The target was a polyketide cyclase from Actinomycetota: MIEVVREREIEAAPAEVWDVVAAPERAPEWFAFADRVEVLDGEGVGQRQRQHGRWGKRSAEVDREITEYDAPRRYAWRHLAERLDGRPAPVFARTTRFEISLAPHGTGTLVRLRSAQEPASAVKALVMRAFGTRDVASAMDRSLDRLAALFRPA

The starting binder was a nanobody, numbered sequentially along its chain: QVQLQESGGGLVQAGGSLRVSCAASGRTSGIIVMAWFRQAPGKEREFLAAMSRAGETRYGDSVRGRFTISRDYAKNSVDLQLDGLRPEDTAVYYCAAAASDDSGSQYDVIYYWGQGTQVTVSS

Computed backbone of the complex, before any changes:
């Protein structure tokens, strides 16, 4: 298991943060992994979405399925397919999951982002640690900073 | 662009030891993982050990505690020390490398293989 976890206190109530993080159309406002997220079909748990972004120098698409939808506390998904420049991506992980957790914290919210991947092999695990964990953590931090900025007083 | 050369294989008695070495040449600055595998006749290729550029190691379950991966900076090689050898360790031992350029992602990684070195353990 390769796991990356980042947290940030956000100056807004859990329901207010939820309205941003659980709305795929709002992903470009805060979520550094995506330039766009579109709904393909379904609602709540089982909803299929397509995430568009960049992985290194390549254009990336991730088809994902919502696995948890517990307003205003948990929003999570698993990867169904990954493509780079329109082609199936090389398989590095047998499974990839992403989780957003919100908890009340004082007058605000503690937001936790968690990425969990089961590497497809020991060699791939070491490759992923050399590239992926630092990049994922940095993207999570940028996402949380942007999320916090949406709720800061002017 | 990366070439791998294994050495150190041979015939050894059960309970004995061998050290196999993997020298890398060519564009070695892009190597991020070096690994050892083996393949016995009629069997699937089996992962033995790997070491990242930062020194993190991983071992296969069947060889944990008996085999040790290390880097020899004087030889510019990644070595596998094979201890407590048994007849079932008889196989061709392969070196592998995962390499990419500095601007690439994990998805730009290319895998290179050596030609293998034979290890034969007699009873």
């Amino acid at each position: 298991m390769i796991e990356v976890v980042r947290e940030r206190e956000i100056e807004a109530a859990p329901a207010e943060v939820w309205d941003v993080v659980a709305a795929p159309e709002r992903a470009p406002e805060w979520f550094a992994f995506a330039d766009r997220v579109e709904v393909l079909d379904g609602e709540g748990v089982g909803q299929r979405q397509r995430q568009h972004g960049r992985w290194g120098k390549r254009s990336a698409e991730v088809d994902r399925e919502i696995t948890e939808y517990d307003a205003p506390r948990r929003y999570a998904w698993r990867h169904l397919a990954e493509r780079l420049d329109g082609r199936p991506a090389p398989v590095f992980a047998r499974t990839t999951r992403f989780e957003i957790s919100l908890a009340p914290h004082g007058t605000g919210t503690l937001v936790r982002l968690r990425s969990a991947q089961e590497p497809a092999s020991a060699v791939k695990a070491l490759v992923m640690r050399a590239f992926g964990t630092r990049d994922v953590a940095s993207a999570m931090d940028r996402s949380l900073d942007r999320l916090a900025a949406l709720f800061r007083p002017a | 662009q990366v070439q791998l050369q294994e050495s150190g294989g041979g015939l050894v008695q059960a309970g004995g030891s061998l050290r196999v070495s993997c020298a890398a040449s060519g564009r070695t600055s892009g190597i991020i993982v070096m690994a050892w595998f083996r393949q016995a006749p009629g069997k699937e290729r089996e992962f033995l050990a790997a070491m990242s550029r930062a020194g993190e190691t991983r071992y296969g379950d069947s060889v944990r505690g008996r085999f040790t991966i290390s880097r020899d900076y004087a030889k510019n090689s990644v070595d596998l020390q094979l201890d407590g050898l048994r007849p079932e360790d008889t196989a061709v031992y392969y070196c592998a490398a995962a390499a990419s350029d500095d601007s690439g992602s994990q998805y730009d990684v290319i895998y290179y293989w050596g030609q293998g070195t034979q290890v034969t353990v007699s009873s």

The site on the target combined a largely hydrophobic helical stretch, from Ala122 to Asp135, with strand and loop residues including Trp55, Arg58, Leu84 and Phe92. All structures and binding effects described here, however plausible, were computed rather than measured. Each step was compared with the baseline, the best design up to that point.

Step 1 changed CDR3 serine 103 to glutamate, aspartate 108 to glutamine and valine 109 to tyrosine. Ser103 had no steady contact, Asp108 formed a salt bridge with target Arg58, and Val109 grazed target Val127 and Phe131. The variant ranked far worse and could not be placed reliably. Losing the charge pair may have contributed.

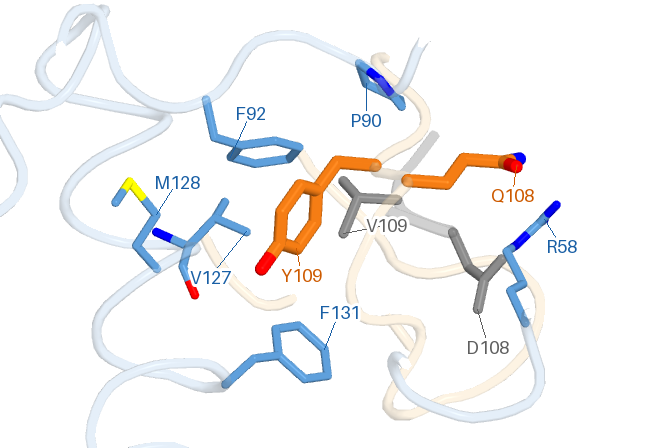
Valine 109 to tyrosine and aspartate 108 to glutamine near target Arg58, Val127 and Phe131, with old side chains gray, new ones orange and target residues blue. Here and below, any dashes link polar atoms that lie close in one sampled model; some don't hold up in repeat predictions, and the text doesn't count them.

Step 2 changed CDR3 serine 100 to glycine, glycine 104 to tyrosine and tyrosine 107 to valine. Ser100 and Gly104 brushed target Phe131, while Tyr107 lay against target Trp55, Leu84, Pro90 and Phe92. The combination was computed to be strongly unfavorable, with no dependable binding mode. Valine was possibly too small for the patch that the ring had covered.

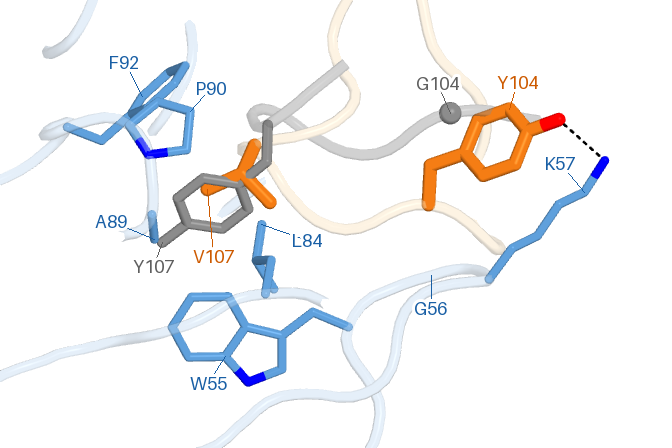
Tyrosine 107 to valine and glycine 104 to tyrosine near target Trp55, Leu84 and Phe92.

Step 3 changed CDR2 alanine 50 to valine, with serine 103 to tryptophan and glycine 104 to valine in CDR3. Ala50 lightly touched target Val123 and Leu126, Ser103 lacked a stable partner, and Gly104 skimmed target Phe131. This design ranked much worse, and its position was uncertain. Every change added bulk, which may have crowded the interface or distorted CDR3.

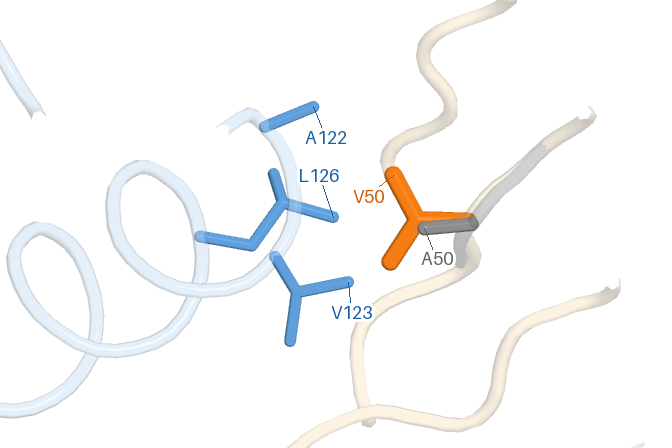
Alanine 50 to valine beside target Ala122, Val123 and Leu126.

Step 4 changed CDR1 valine 33 to tryptophan, CDR2 glutamate 56 to asparagine and CDR3 tyrosine 107 to valine. Val33 rested on target Leu126 and Val127, Glu56 met target Leu126 and paired with Arg129, and Tyr107 covered the target's Trp55 patch. The computed effect was highly unfavorable, and no reliable complex emerged. Crowding at the helix, the missing charge or the missing ring could each have been responsible.

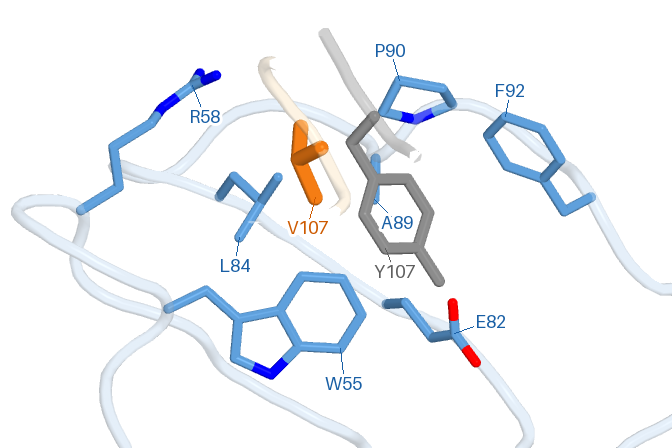
Tyrosine 107 to valine near target Trp55, Leu84, Pro90 and Phe92.

Step 5 changed only isoleucine 32 to tyrosine, at a CDR1 position that leaned on target Phe131. It ranked far worse, leaving the binder's placement unresolved. The position probably lacked room for an aromatic ring.

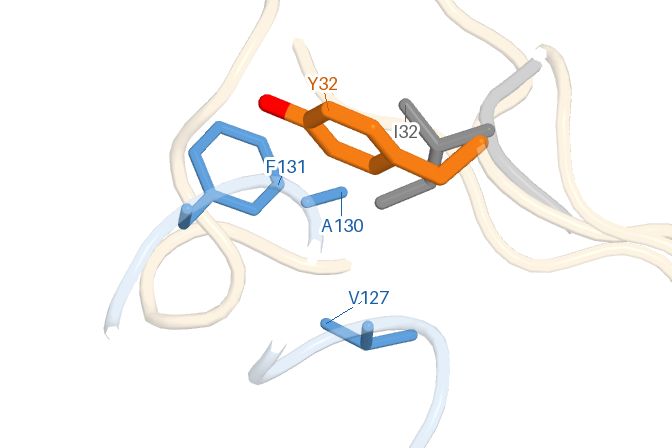
Isoleucine 32 to tyrosine beside target Val127, Ala130 and Phe131.

Step 6 changed CDR2 arginine 58 to glycine, with serine 105 to asparagine and aspartate 108 to histidine in CDR3. Binder Arg58 lay across target Ala122 and Leu126, near the like charge of target Arg129. Ser105 grazed target Trp55, Gly56 and Phe131, and Asp108 paired with target Arg58. The result ranked much worse and had no trustworthy orientation. Lost packing and a lost salt bridge may have outweighed any relief of repulsion.

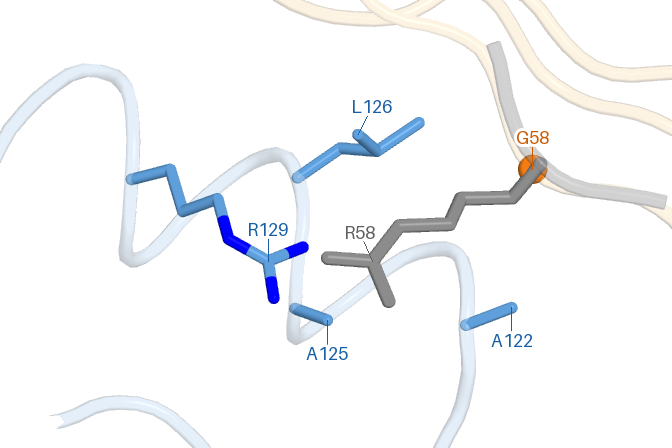
Binder arginine 58 to glycine near target Ala122, Leu126 and Arg129.

Step 7 changed CDR2 serine 52 to tryptophan, where the serine had contacted target Leu126. This was computed to be unfavorable. Trp52 touched target Leu126, Arg129 and Ala130 and hydrogen-bonded to the Leu126 backbone, while binder Phe47 and Ala50 gained packing against Leu126. However, Phe47 lost target Ala122 and Val123, and binder Val33 lost target Val127. The large ring appeared to win local contacts by shifting the binder on the helix.

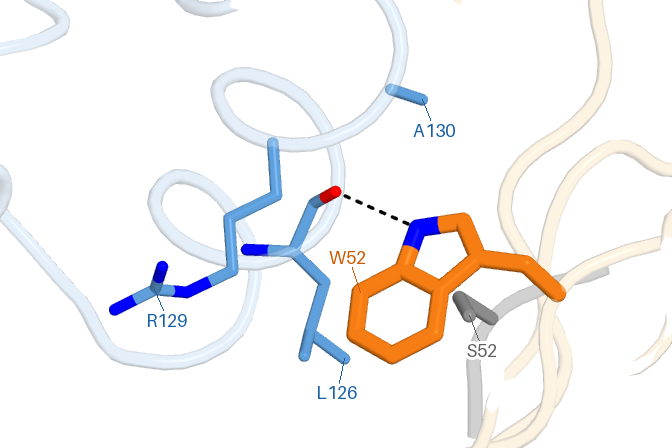
Serine 52 to tryptophan beside target Leu126, Arg129 and Ala130.

Step 8 changed CDR2 serine 52 to asparagine, with alanine 98 to valine and glutamine 106 to glutamate in CDR3. Ser52 met target Leu126, Ala98 brushed target Val123 and Val127, and Gln106 sat among target Phe92, Met128 and Phe131. The set was computed to be very unfavorable and yielded no credible arrangement. Burying a charge among those hydrophobic residues was one plausible cost.

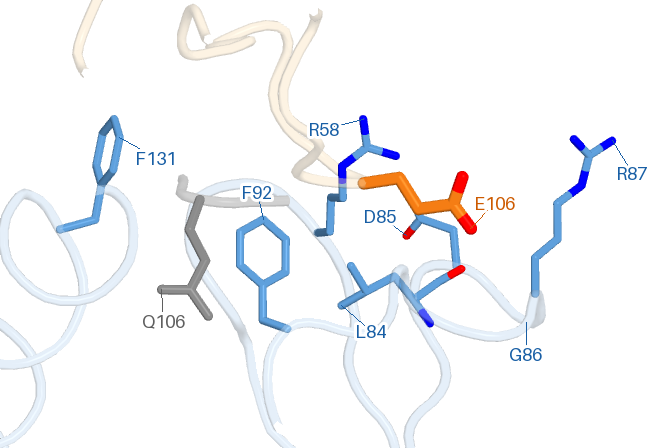
Glutamine 106 to glutamate near target Leu84, Phe92 and Phe131.

Step 9 changed CDR3 glutamine 106 to tyrosine, tyrosine 107 to tryptophan and aspartate 108 to glutamate. The old residues contacted, respectively, the target's Phe92, Met128 and Phe131 cluster, its Trp55 patch and its Arg58. The variant ranked better and became the baseline. Tyr106 kept the same neighbors, Trp107 retained target Trp55 and Leu84 but not Pro90 or Phe92, and Glu108 preserved the salt bridge. Larger aromatic surfaces probably suited these hydrophobic patches, although no single change could be credited.

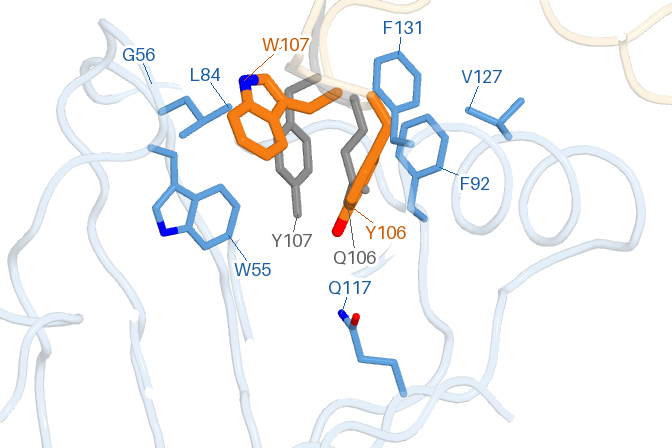
Tyrosine 107 to tryptophan and glutamine 106 to tyrosine near target Trp55, Leu84, Phe92 and Phe131.

Step 10 changed CDR3 tyrosine 111 to methionine. The tyrosine had only skimmed target Phe92, Val123 and Lys124. The change was computed to be favorable and was carried forward. Met111 settled against target Val123 and binder Val109 against target Val127, although binder Ser52 lost its contact with target Leu126. A flexible nonpolar chain apparently fitted the helix more closely than the rigid ring.

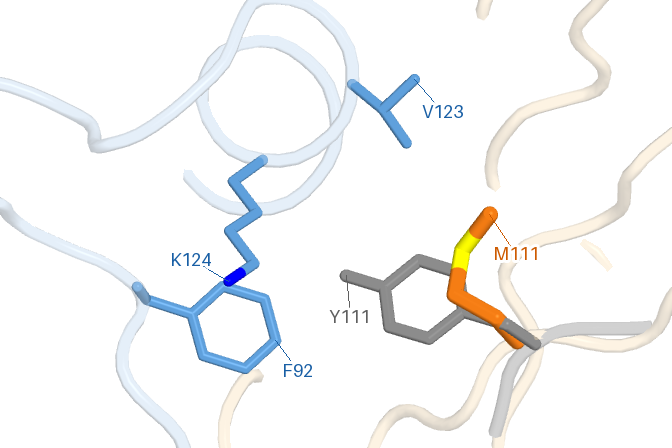
Tyrosine 111 to methionine beside target Phe92, Val123 and Lys124.

Step 11 changed CDR1 isoleucine 32 to leucine and CDR3 tyrosine 106 to phenylalanine. Ile32 touched target Phe131, and Tyr106 contacted target Phe92, Met128 and Phe131 while hydrogen-bonding, in this baseline, to target Gln117. The pair ranked far worse, with no reliable placement. Either the altered branching at position 32 or the missing hydroxyl at 106 might have mattered.

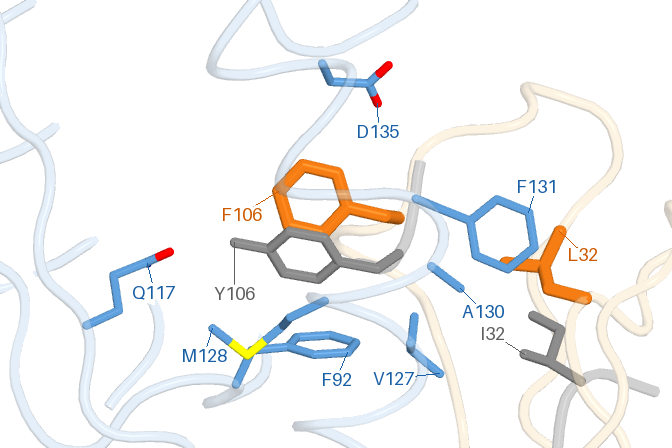
Tyrosine 106 to phenylalanine and isoleucine 32 to leucine near target Phe92, Gln117 and Phe131.

Step 12 changed CDR1 isoleucine 32 to valine and CDR3 valine 109 to threonine. Both old residues rested on target Phe131, and Val109 also on target Val127. This design ranked better and replaced the baseline. Val32 reached both target residues and Thr109 kept only Val127, while binder Val33 lost a contact with target Val123. Compact, beta-branched side chains may have seated the helix better, but the two changes were not tested separately.

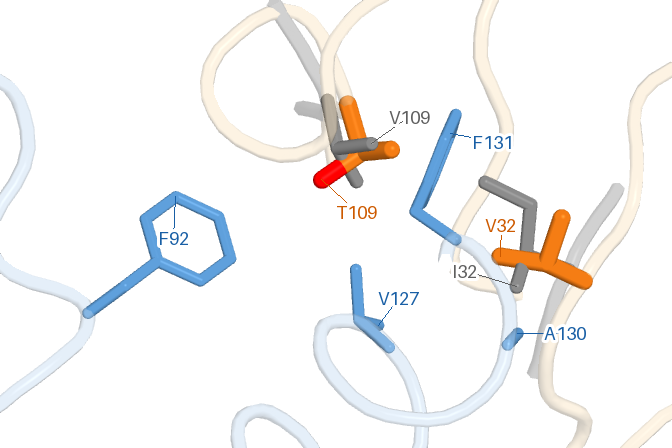
Valine 109 to threonine and isoleucine 32 to valine near target Val127 and Phe131.

Step 13 changed CDR3 tyrosine 106 to leucine, within the cluster of target Phe92, Met128 and Phe131. The computed effect was unfavorable. Leu106 kept those partners and added target Val127, and binder Ser100 gained target Phe131, so lost contacts did not explain the result. The tyrosine's flat ring or its hydroxyl probably offered something that leucine could not.

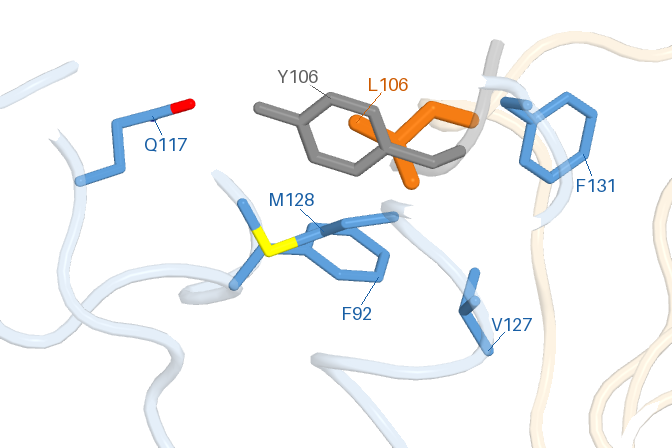
Tyrosine 106 to leucine among target Phe92, Val127, Met128 and Phe131.

Step 14 changed CDR1 alanine 35 to tryptophan and CDR3 alanine 98 to tryptophan. Both alanines grazed target Val123, and Ala98 also target Val127. The variant ranked much worse, and its binding mode was undetermined. These lightly contacting positions probably had too little space for both large rings.

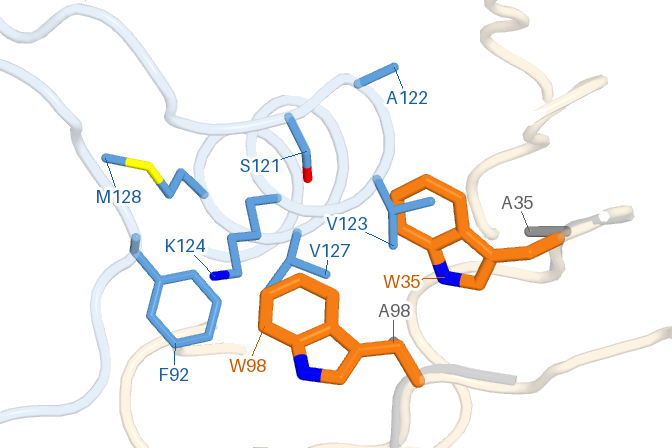
Alanine 35 to tryptophan and alanine 98 to tryptophan near target Val123 and Val127.

Step 15 changed CDR3 glycine 104 to methionine and glutamate 108 to aspartate. Gly104 brushed target Phe131 and Asp135, and Glu108 paired with target Arg58. Together they were computed to be unfavorable. Met104 made the same faint contacts and Asp108 kept the salt bridge, leaving no evident cause. Reduced loop flexibility or the acid's shorter reach may have contributed.

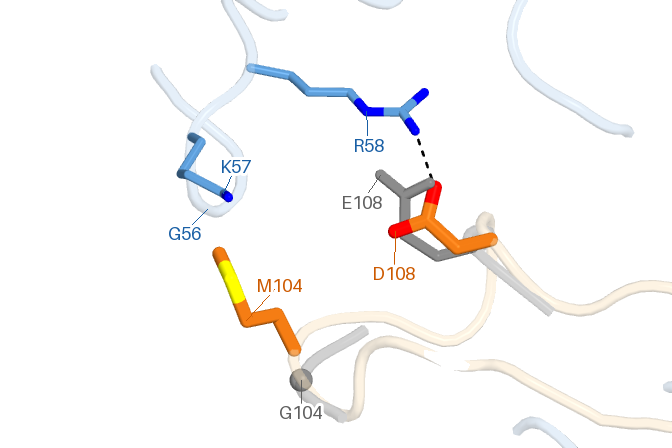
Glycine 104 to methionine and glutamate 108 to aspartate near target Gly56, Lys57 and Arg58.

Step 16 changed CDR1 valine 32 to methionine. The valine had lain against target Val127 and Phe131. The variant ranked worse. Met32 kept Phe131 but exchanged Val127 for target Ala130, and binder Val33 regained target Val123. As with tyrosine earlier, the larger side chain seemed ill suited to a spot that favored a compact, beta-branched one.

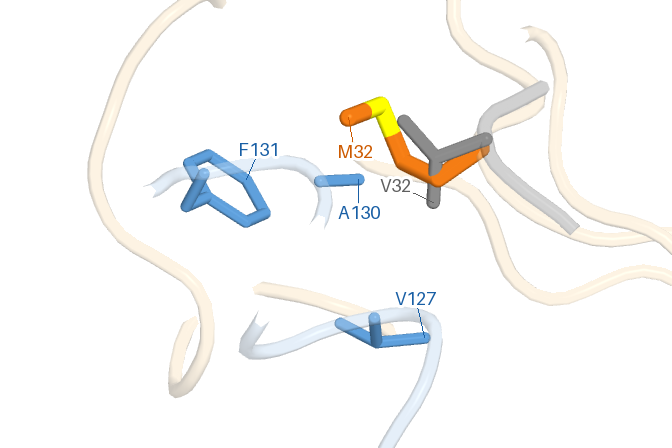
Valine 32 to methionine beside target Val127, Ala130 and Phe131.

Step 17 changed CDR3 serine 105 to asparagine and tyrosine 106 to arginine. Ser105 skimmed target Phe131, and Tyr106 sat among target Phe92, Met128 and Phe131. The outcome was computed to be strongly unfavorable, although both new residues kept the same partners. A positive charge in that hydrophobic cluster was a likely but unisolated cause.

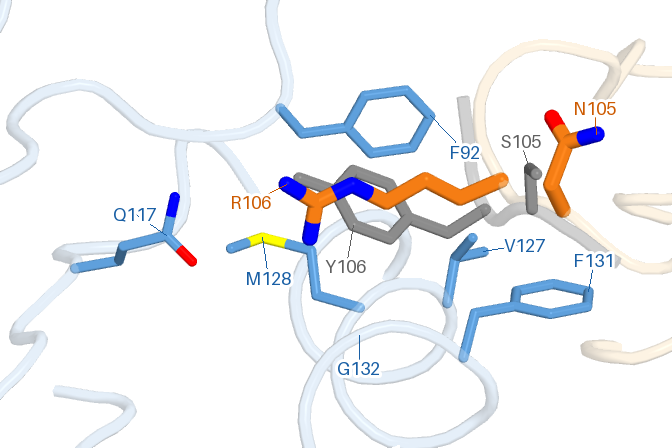
Tyrosine 106 to arginine and serine 105 to asparagine near target Phe92, Met128 and Phe131.

Step 18 changed glutamate 56 to isoleucine and arginine 58 to tyrosine in CDR2, and glycine 104 to proline in CDR3. Glu56 touched target Leu126 and paired with target Arg129, binder Arg58 lay on target Ala122 and Leu126 close to Arg129, and Gly104 grazed target Phe131 and Asp135. This combination ranked far worse. Tyr58 kept the packing and hydrogen-bonded to target Arg129, but Ile56 retained only Leu126, and Pro104 only a faint contact with Phe131. The lost salt bridge or a stiffened CDR3 may have outweighed the new bond.

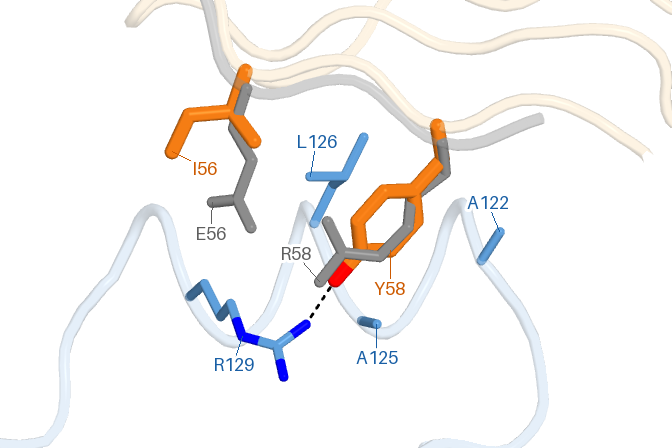
Binder arginine 58 to tyrosine and glutamate 56 to isoleucine near target Ala122, Leu126 and Arg129.

The best design was the baseline from step 12, carrying Val32, Tyr106, Trp107, Glu108, Thr109 and Met111. It ranked far better than the start and had a confidently predicted interface. Its sequence was: QVQLQESGGGLVQAGGSLRVSCAASGRTSGIVVMAWFRQAPGKEREFLAAMSRAGETRYGDSVRGRFTISRDYAKNSVDLQLDGLRPEDTAVYYCAAAASDDSGSYWETIMYWGQGTQVTVSS

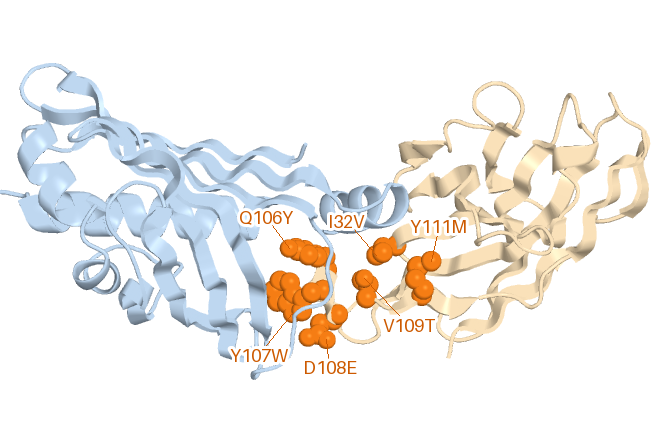
The whole final complex, with the target pale blue, the binder pale orange and side chains that differ from the start as orange spheres.

Overall, the predictions favored a close, mostly nonpolar fit along the target helix. Binder Val32, Val33 and Thr109 met target Val127, while framework Phe37 and Phe47 joined the flexible Met111 around target Val123. CDR3 supplied aromatic rings, with Tyr106 among target Phe92, Met128 and Phe131, and Trp107 against target Trp55 and Leu84. Acidic residues at binder positions 56 and 108 paired with target Arg129 and Arg58, respectively.

Single changes argued against tyrosine or methionine at binder position 32, tryptophan at 52 and leucine at 106. Combined changes suggested, less certainly, avoiding a charge at 106, a small residue at 107, loss of either acid, replacement of Gly104, and added bulk at 33, 35, 50 or 98.